# Designing a helical minibinder against ThiS

The target, thiamine biosynthesis protein ThiS from Bacillales: MNLIINGKTVTFGDEIETVEHLLQAQNLHERVVIVELNKNILQKEEHSDACLKDGDILEVVSFVGGG

The starting design, a 94-residue minibinder: QILRITVLIQEGVSVEEVIYNLMLLRQLIRRYAEKNGIDETEIVAPFNAAIEAVANGRLPVRLEAEIPVDYDSPEAREIIARRERLREVARRPQ

Backbone model:
Amino acid sequence: MNLIINGKTVTFGDEIETVEHLLQAQNLHERVVIVELNKNILQKEEHSDACLKDGDILEVVSFVGGG
Amino acid sequence: QILRITVLIQEGVSVEEVIYNLMLLRQLIRRYAEKNGIDETEIVAPFNAAIEAVANGRLPVRLEAEIPVDYDSPEAREIIARRERLREVARRPQ
């Protein structure tokens, strides 16, 4: 599966099915992040049910929360 | 007609709320630009720069953007409303 993340193409295996899986694979699941999937900004509750498909476009903004 | 967006994003704000509102405002602008055949590249560039600066703790940030809009459109009203919400979260909390 090829995804466009922050303007770069990144390849994942079939184990990556949801935004939550993607965040875990990127070591972002314990960080404060905001995800935009195909121009839709997701609520945190939606990450586990937001399914990914080949060619999906994501913007993931991570920032240092609290220190 | 040109809608001017000017927002000073101060130190001490909720970074998460500011970034969320910047992304939402940029999303509304992108939708408007697509619907009206407008090239979004220069219009959203200040938003991209502001998101990056805020995400990296580089504050304060001055956001300046201009958008060709029809003020009577529902889309323009949504953009204006989100700008005001961004202005609220961009001010130092009491």

The site combined a patch of the target's strands with the loops beside it. ThiS presented hydrophobic side chains at Val32, Ile34, Ile41, Val61 and Phe63, with the acidic Glu36 and Glu59 and the polar Lys39 and Asn40 along one side. The starting binder laid its first helix across this surface, using mostly nonpolar residues early in the helix and charged or polar ones further along. From the second helix, the binder's Ile51 rested on target Val61.

Every structure and every shift in binding described here came from computation, and none was checked by experiment. Each step was built on the current lead, the best design up to that point, and compared with it.

## 1. Arg31Lys

Arg31Lys scored about level with the starting design. The binder's arginine, on the first helix, had hydrogen-bonded to target Asn40, whereas lysine made no lasting contact. That bond apparently contributed little in this design, at least when the positive charge was preserved. Arginine stayed.

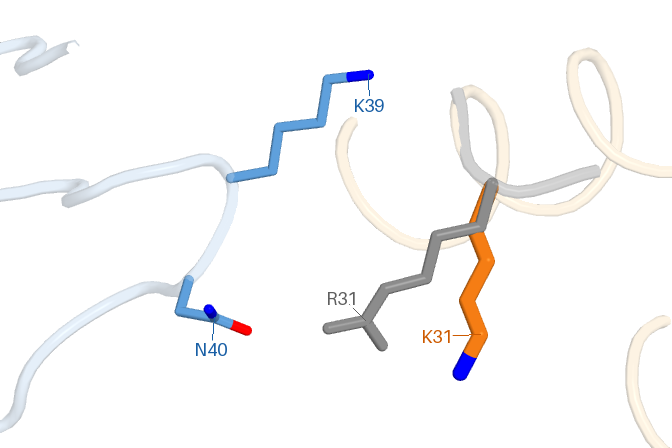
Arg31Lys near target Lys39 and Asn40, with the old side chain in gray, the new one in orange and target residues in blue. The close-ups each come from a single predicted structure, whose polar contacts are dashed; the description keeps to bonds found in a majority of the models.

## 2. Ser14Asn

Ser14Asn left predicted binding essentially unchanged. This binder position lay in the loop just before the first helix, and neither small polar side chain engaged ThiS. The replacement was not kept.

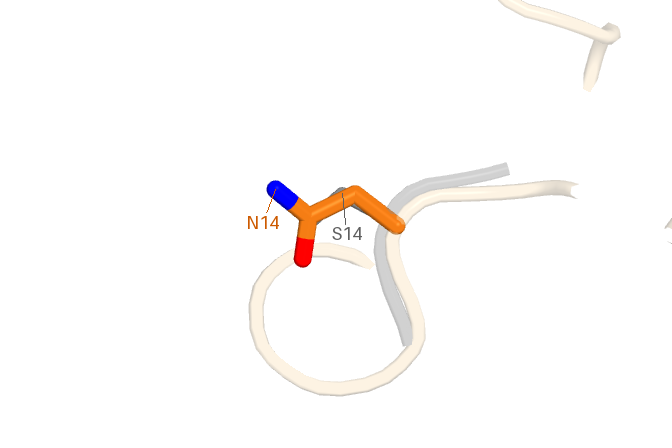
Ser14Asn, with no target residue near enough to be drawn.

## 3. Tyr20Gly

With Tyr20Gly, the design scored far below the current lead. The binder's tyrosine had packed against target Ile41 and hydrogen-bonded to Gln43, and without it the complex could not be modelled reliably. Glycine removes the whole side chain and also favors helices poorly, so lost packing and a less stable first helix were both plausible causes. Tyrosine was retained.

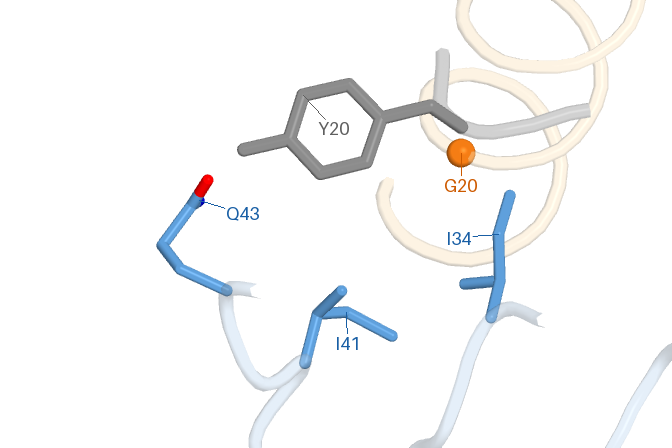
Tyr20Gly beside target Ile34, Ile41 and Gln43.

## 4. Ile19Met

Ile19Met was predicted to bind more weakly and was dropped. Both side chains reached from the first helix to target Ile34, Val61 and Phe63, and the binder's Tyr20 even added packing against target Gln43. The contacts alone therefore did not explain the decline. A long, flexible methionine may have fitted this hydrophobic patch less well than a compact, branched residue.

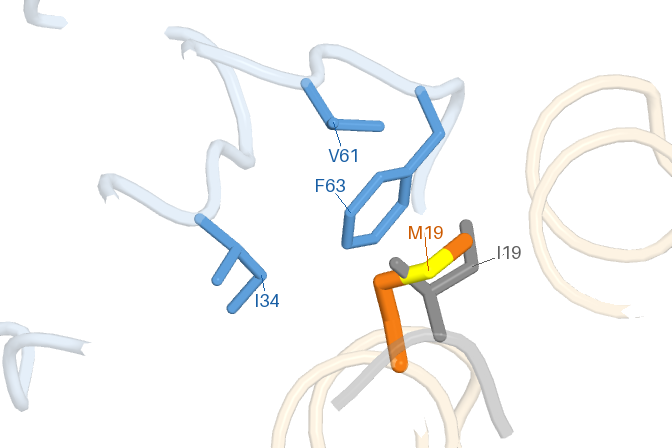
Ile19Met against target Ile34, Val61 and Phe63.

## 5. Glu16Gln/Met23Ile/Ile51Arg

The combination Glu16Gln/Met23Ile/Ile51Arg scored far below the current lead and was discarded. No dependable binding mode emerged, so only the old contacts could be read. The binder's Glu16 had packed on target Val32 and Phe63 and formed a salt bridge with Lys44. Its Met23 had covered target Ile34, Ile41 and Val61, and its Ile51 had also leaned on that valine.

The replacements thus removed a charge, put a branched residue at the center of the interface and brought a charge to a hydrophobic contact. Any of these could have done the damage.

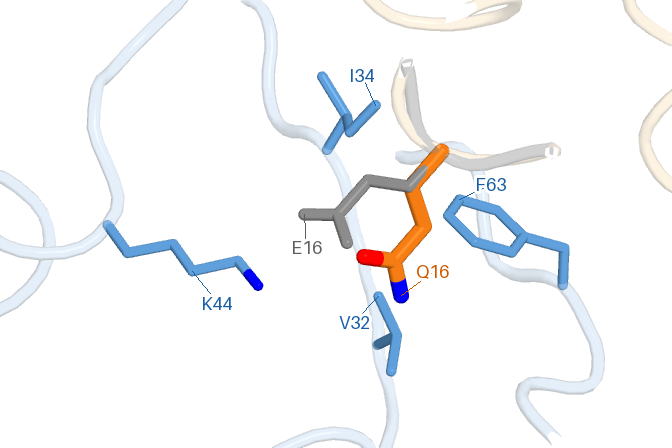
Glu16Gln, with the variant laid onto the earlier design's pose, near target Val32, Ile34, Lys44 and Phe63.

## 6. Ile19Val/Gln27Met/Asn48Arg

Ile19Val/Gln27Met/Asn48Arg was predicted to bind far more tightly and became the current lead. The binder's Val19 kept the isoleucine's partners, target Ile34, Val61 and Phe63. Its Gln27 had packed on target Lys39 and hydrogen-bonded to that residue's backbone. Methionine gave up the bond but spread across target Glu36, Lys39, Asn40 and Ile41. On the second helix, where Asn48 had made no stable contact, arginine packed on target Asn6, hydrogen-bonded to its backbone and formed a salt bridge with Glu59.

The surroundings adjusted too. The binder's Met23 and Arg26 now packed on target Glu59, and its Arg30 on target Lys39, while the links from its Glu16 to target Lys44 and from its Tyr20 to target Gln43 disappeared. Broader packing seemed to outweigh the lost polar bonds, although this step could not divide the credit among the replacements.

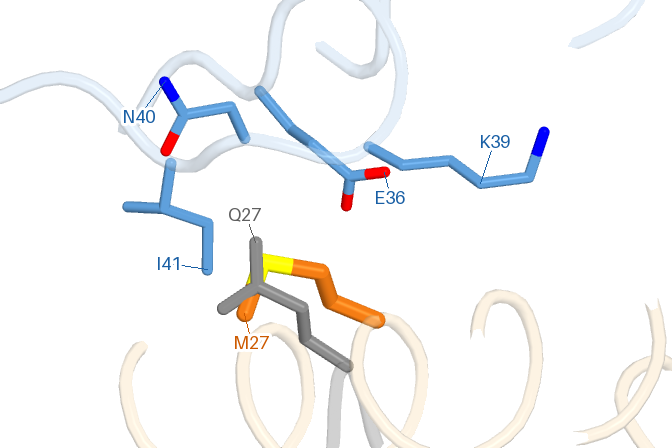
Gln27Met among target Glu36, Lys39, Asn40 and Ile41.

## 7. Arg31Asp

Arg31Asp scored below the current lead, so arginine stayed. In the lead, the binder's Arg31 packed on target Lys39 and hydrogen-bonded to its backbone. Aspartate only grazed that lysine, and the binder's Met27 lost its contact with target Ile41. An acid near a lysine might look attractive, but aspartate is short and cannot donate a hydrogen bond to a backbone carbonyl. Given the earlier tolerance of lysine, the position seemed to prefer a long, positive side chain.

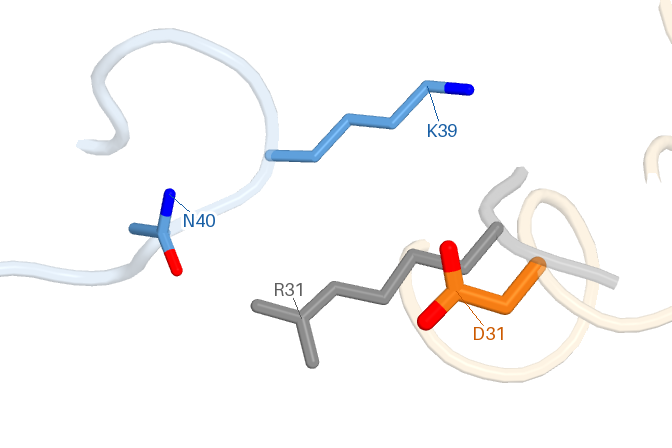
Arg31Asp next to target Lys39 and Asn40.

## 8. Arg58Met

Predicted binding hardly moved with Arg58Met. The position sat in a binder loop after the second helix, where neither arginine nor methionine held a contact with ThiS. The added hydrophobic surface found no partner, and the lead was unchanged.

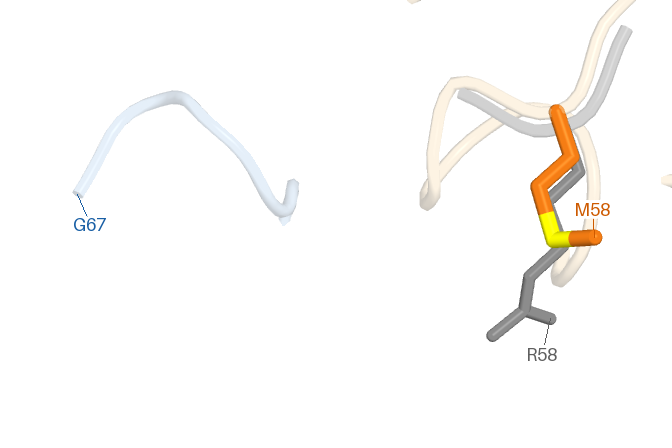
Arg58Met near target Gly67.

## 9. Glu16Ile/Arg48Ser/Ile51Phe

Glu16Ile/Arg48Ser/Ile51Phe was predicted to bind far more weakly and was set aside. The binder's Ile16 still packed on target Val32 and Phe63, and its Phe51 still met target Val61. Serine at position 48, however, lost all of the arginine's interactions with target Asn6 and Glu59. On the first helix, Met27 also let go of target Glu36, and Arg31 of target Lys39.

Losing Arg48 was the most visible change, but the other two replacements could have shifted the helices while keeping their own partners, so the cause remained uncertain.

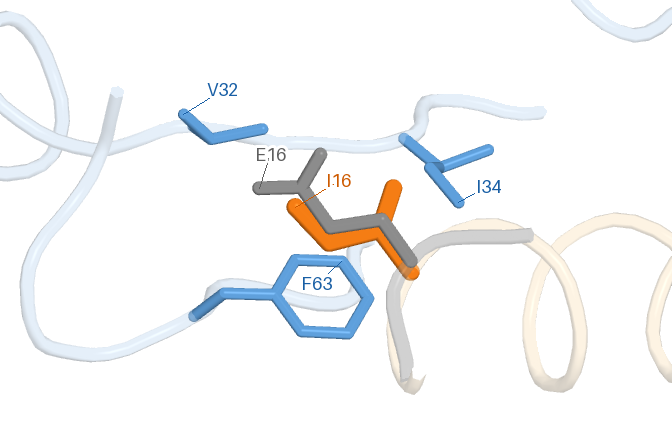
Glu16Ile beside target Val32, Ile34 and Phe63.

## 10. Asn56Ala

Asn56Ala scored above the current lead and was carried forward. The asparagine, at the end of the binder's second helix, had made no persistent contact, and alanine merely brushed target Val64. Next door, though, the binder's Ala55 gained a backbone-to-backbone hydrogen bond with that valine. The smaller, helix-favoring residue probably let the two main chains settle together, making the benefit an indirect one.

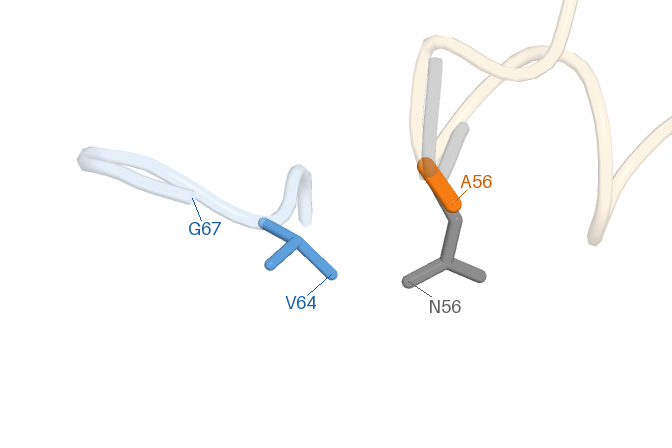
Asn56Ala near target Val64 and Gly67.

## 11. Leu24Phe

The Leu24Phe variant was predicted to bind more tightly and took over as the current lead. Leucine and phenylalanine both packed from the first helix onto target Ile41, with no new partner appearing. The broader aromatic ring may simply have covered that hydrophobic side chain more completely.

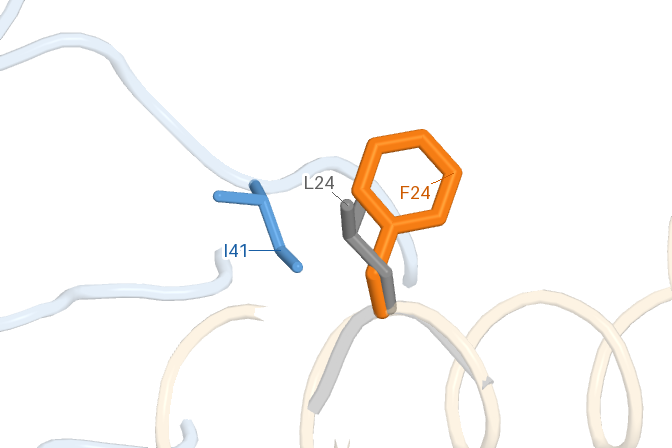
Leu24Phe against target Ile41.

## 12. Glu16Arg/Val19Leu/Arg30Leu

Glu16Arg/Val19Leu/Arg30Leu scored far below the current lead and went no further. Each new residue did less than its predecessor. The binder's Arg16 kept target Phe63 but lost Val32, and its Leu19 kept target Val61 and Phe63 but lost Ile34. Its Arg30 had formed salt bridges with target Glu36 and Glu59 and packed on Lys39, whereas leucine scarcely reached the lysine.

The binder's Arg26 picked up a salt bridge with target Glu36, but its Ala55 came off target Phe63. Both hydrophobic fit and charge pairing appeared to suffer, and no single replacement could be blamed.

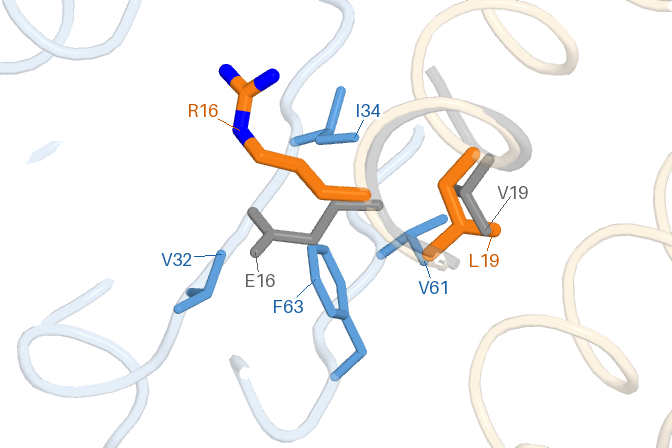
Val19Leu and Glu16Arg by target Val32, Ile34, Val61 and Phe63.

## 13. Val19Ile/Met27Gln/Arg31Glu

With Val19Ile/Met27Gln/Arg31Glu, the binder was predicted to bind far more weakly, and the lead stood. Its Ile19 met the same hydrophobic residues as valine had. Its Gln27 retained only target Lys39, giving up Glu36, Asn40 and Ile41, and its Glu31 lost the arginine's hold on target Lys39 and Asn40.

The salt bridge from binder Glu16 to target Lys44 returned, but the binder's Met23 and Arg26 no longer packed on target Glu59, nor its Arg30 on target Lys39. This partly undid the rearrangement of step 6. The losses pointed toward positions 27 and 31 without separating them.

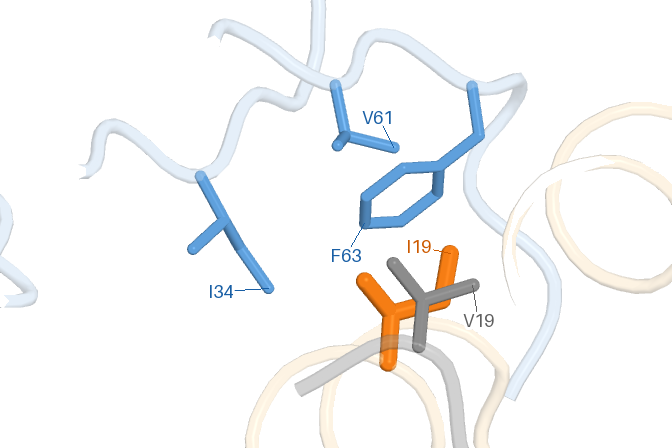
Val19Ile against target Ile34, Val61 and Phe63.

## 14. Leu28Asp

Leu28Asp scored far below the current lead and was rejected. Neither side chain at this first-helix position made a stable contact with ThiS, yet the neighbors suffered. The binder's Met23 lost packing on target Glu59, its Met27 on target Glu36 and its Arg31 on target Lys39. Leucine probably helped support the binding helix, a role ill suited to a charged residue with low helix propensity.

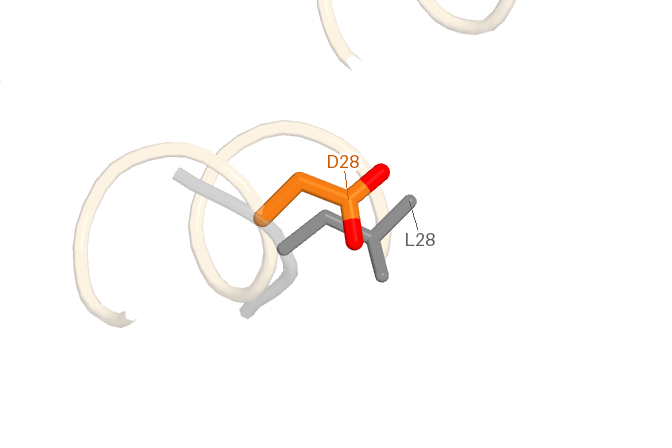
Leu28Asp, with no target residue close enough to show.

## 15. Glu42Arg

Glu42Arg scored much the same as the current lead. Neither residue at this second-helix position engaged the target, which likely explained why even a charge reversal was tolerated. Glutamate remained.

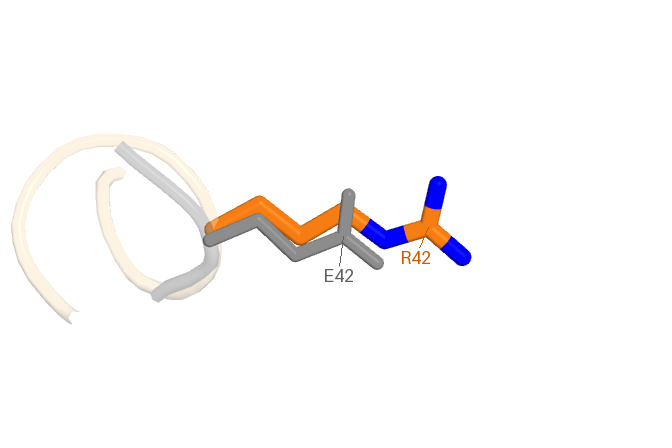
Glu42Arg, with no target residue within drawing range.

## 16. Glu34Asp

Glu34Asp made no appreciable difference to predicted binding and was not adopted. The binder's glutamate, late in the first helix, had formed a salt bridge with target Lys39, which the shorter aspartate could only skim. Salt bridges at the rim of an interface compete with water, and this one seemed to add little.

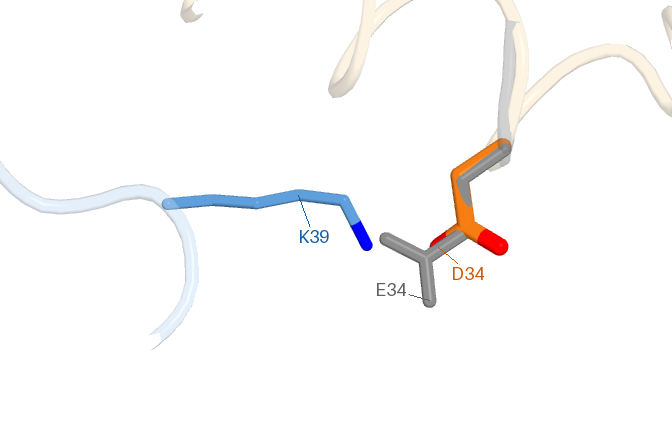
Glu34Asp beside target Lys39.

## 17. Arg48Gln

Arg48Gln was predicted to bind more weakly, and arginine was kept. In the current lead, the binder's Arg48 packed on target Asn6 and hydrogen-bonded to its backbone, though its earlier salt bridge with target Glu59 was no longer evident. Glutamine lost Asn6 and made only glancing contact with Glu59. A new salt bridge from binder Arg26 to target Glu36 did not make up the difference. Arginine's reach to the Asn6 loop probably mattered, consistent with the lack of contacts from asparagine and serine here.

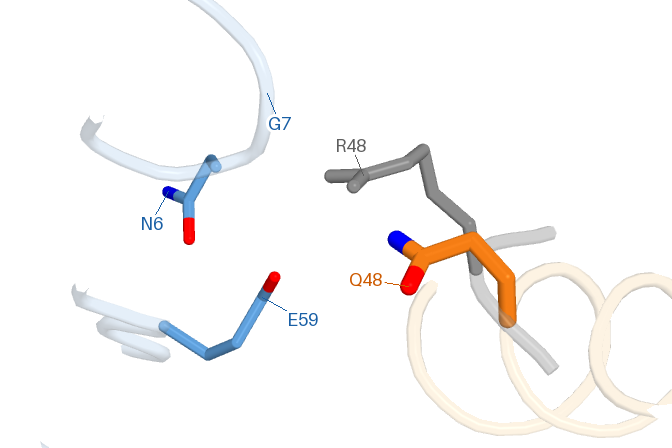
Arg48Gln near target Asn6, Gly7 and Glu59.

## 18. Met27Gln

On its own, Met27Gln scored far below the current lead, so methionine stayed. The binder's methionine had packed across target Glu36, Lys39, Asn40 and Ile41, while glutamine held only Lys39. The binder's Met23 also lost target Glu59, its Arg26 switched its salt bridge from target Glu59 to Glu36, and its Arg31 stopped packing on target Lys39.

The two side chains are similar in length, which suggested that methionine's nonpolar character was what counted. It could lie against the isoleucine and the carbon portions of the polar residues without burying an amide. This reversal isolated position 27 and made it a likely major contributor in steps 6 and 13.

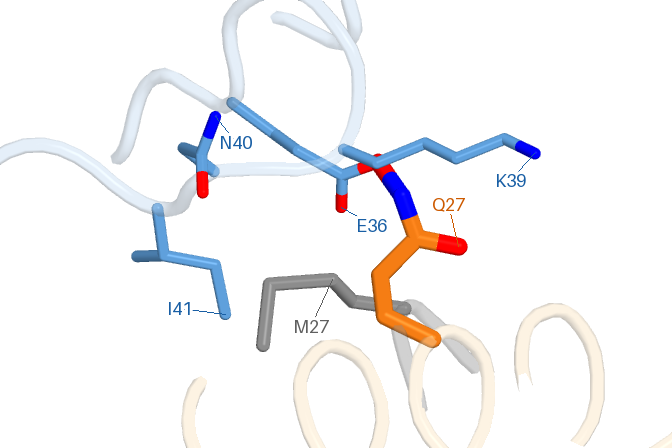
Met27Gln amid target Glu36, Lys39, Asn40 and Ile41.

## The resulting design

The best design overall was the lead from step 11: QILRITVLIQEGVSVEEVVYNLMFLRMLIRRYAEKNGIDETEIVAPFRAAIEAVAAGRLPVRLEAEIPVDYDSPEAREIIARRERLREVARRPQ

It carried Ile19Val/Leu24Phe/Gln27Met/Asn48Arg/Asn56Ala, had a confidently modelled interface and was predicted to bind far more tightly than the starting design.

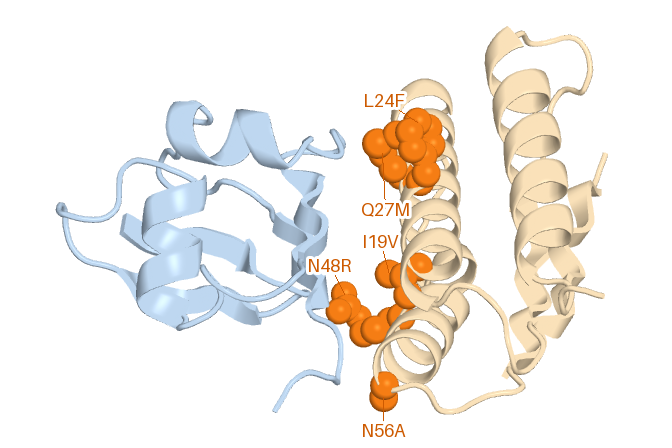
The whole final complex, with the target in pale blue, the binder in pale orange and the side chains that differ from the start as orange spheres.

## What ThiS wanted from a binder

The predictions favored a first helix with a continuous nonpolar face. The binder's Val15, Val19 and Met23, helped by Glu16 and Ile51, covered the target patch of Val32, Ile34, Val61 and Phe63. A compact, branched residue seemed to suit position 19, although valine was never compared with isoleucine in isolation. Aromatic side chains at binder positions 20 and 24 suited target Ile41. Methionine at 27, lying between that isoleucine and the target's polar edge, was among the clearest preferences.

Along that edge, the models favored long, positive side chains: binder Arg31 at target Lys39 and Asn40, and binder Arg48 at the backbone of target Asn6. The binder's Arg26 and Arg30 complemented target Glu36 and Glu59, though neither was tested alone. Alanine at binder position 56 appeared to let the neighboring backbone bond with target Val64.

The predictions argued against glycine at binder position 20, methionine at 19, glutamine at 27 or 48, an acid at 31, and aspartate in place of Leu28, even though that leucine lay outside the interface. Binder positions 14, 34, 42 and 58 tolerated the replacements tried but gained nothing from them. Overall, the models rewarded well-fitted nonpolar packing and hydrogen bonds to the target's backbone more than salt bridges at the rim.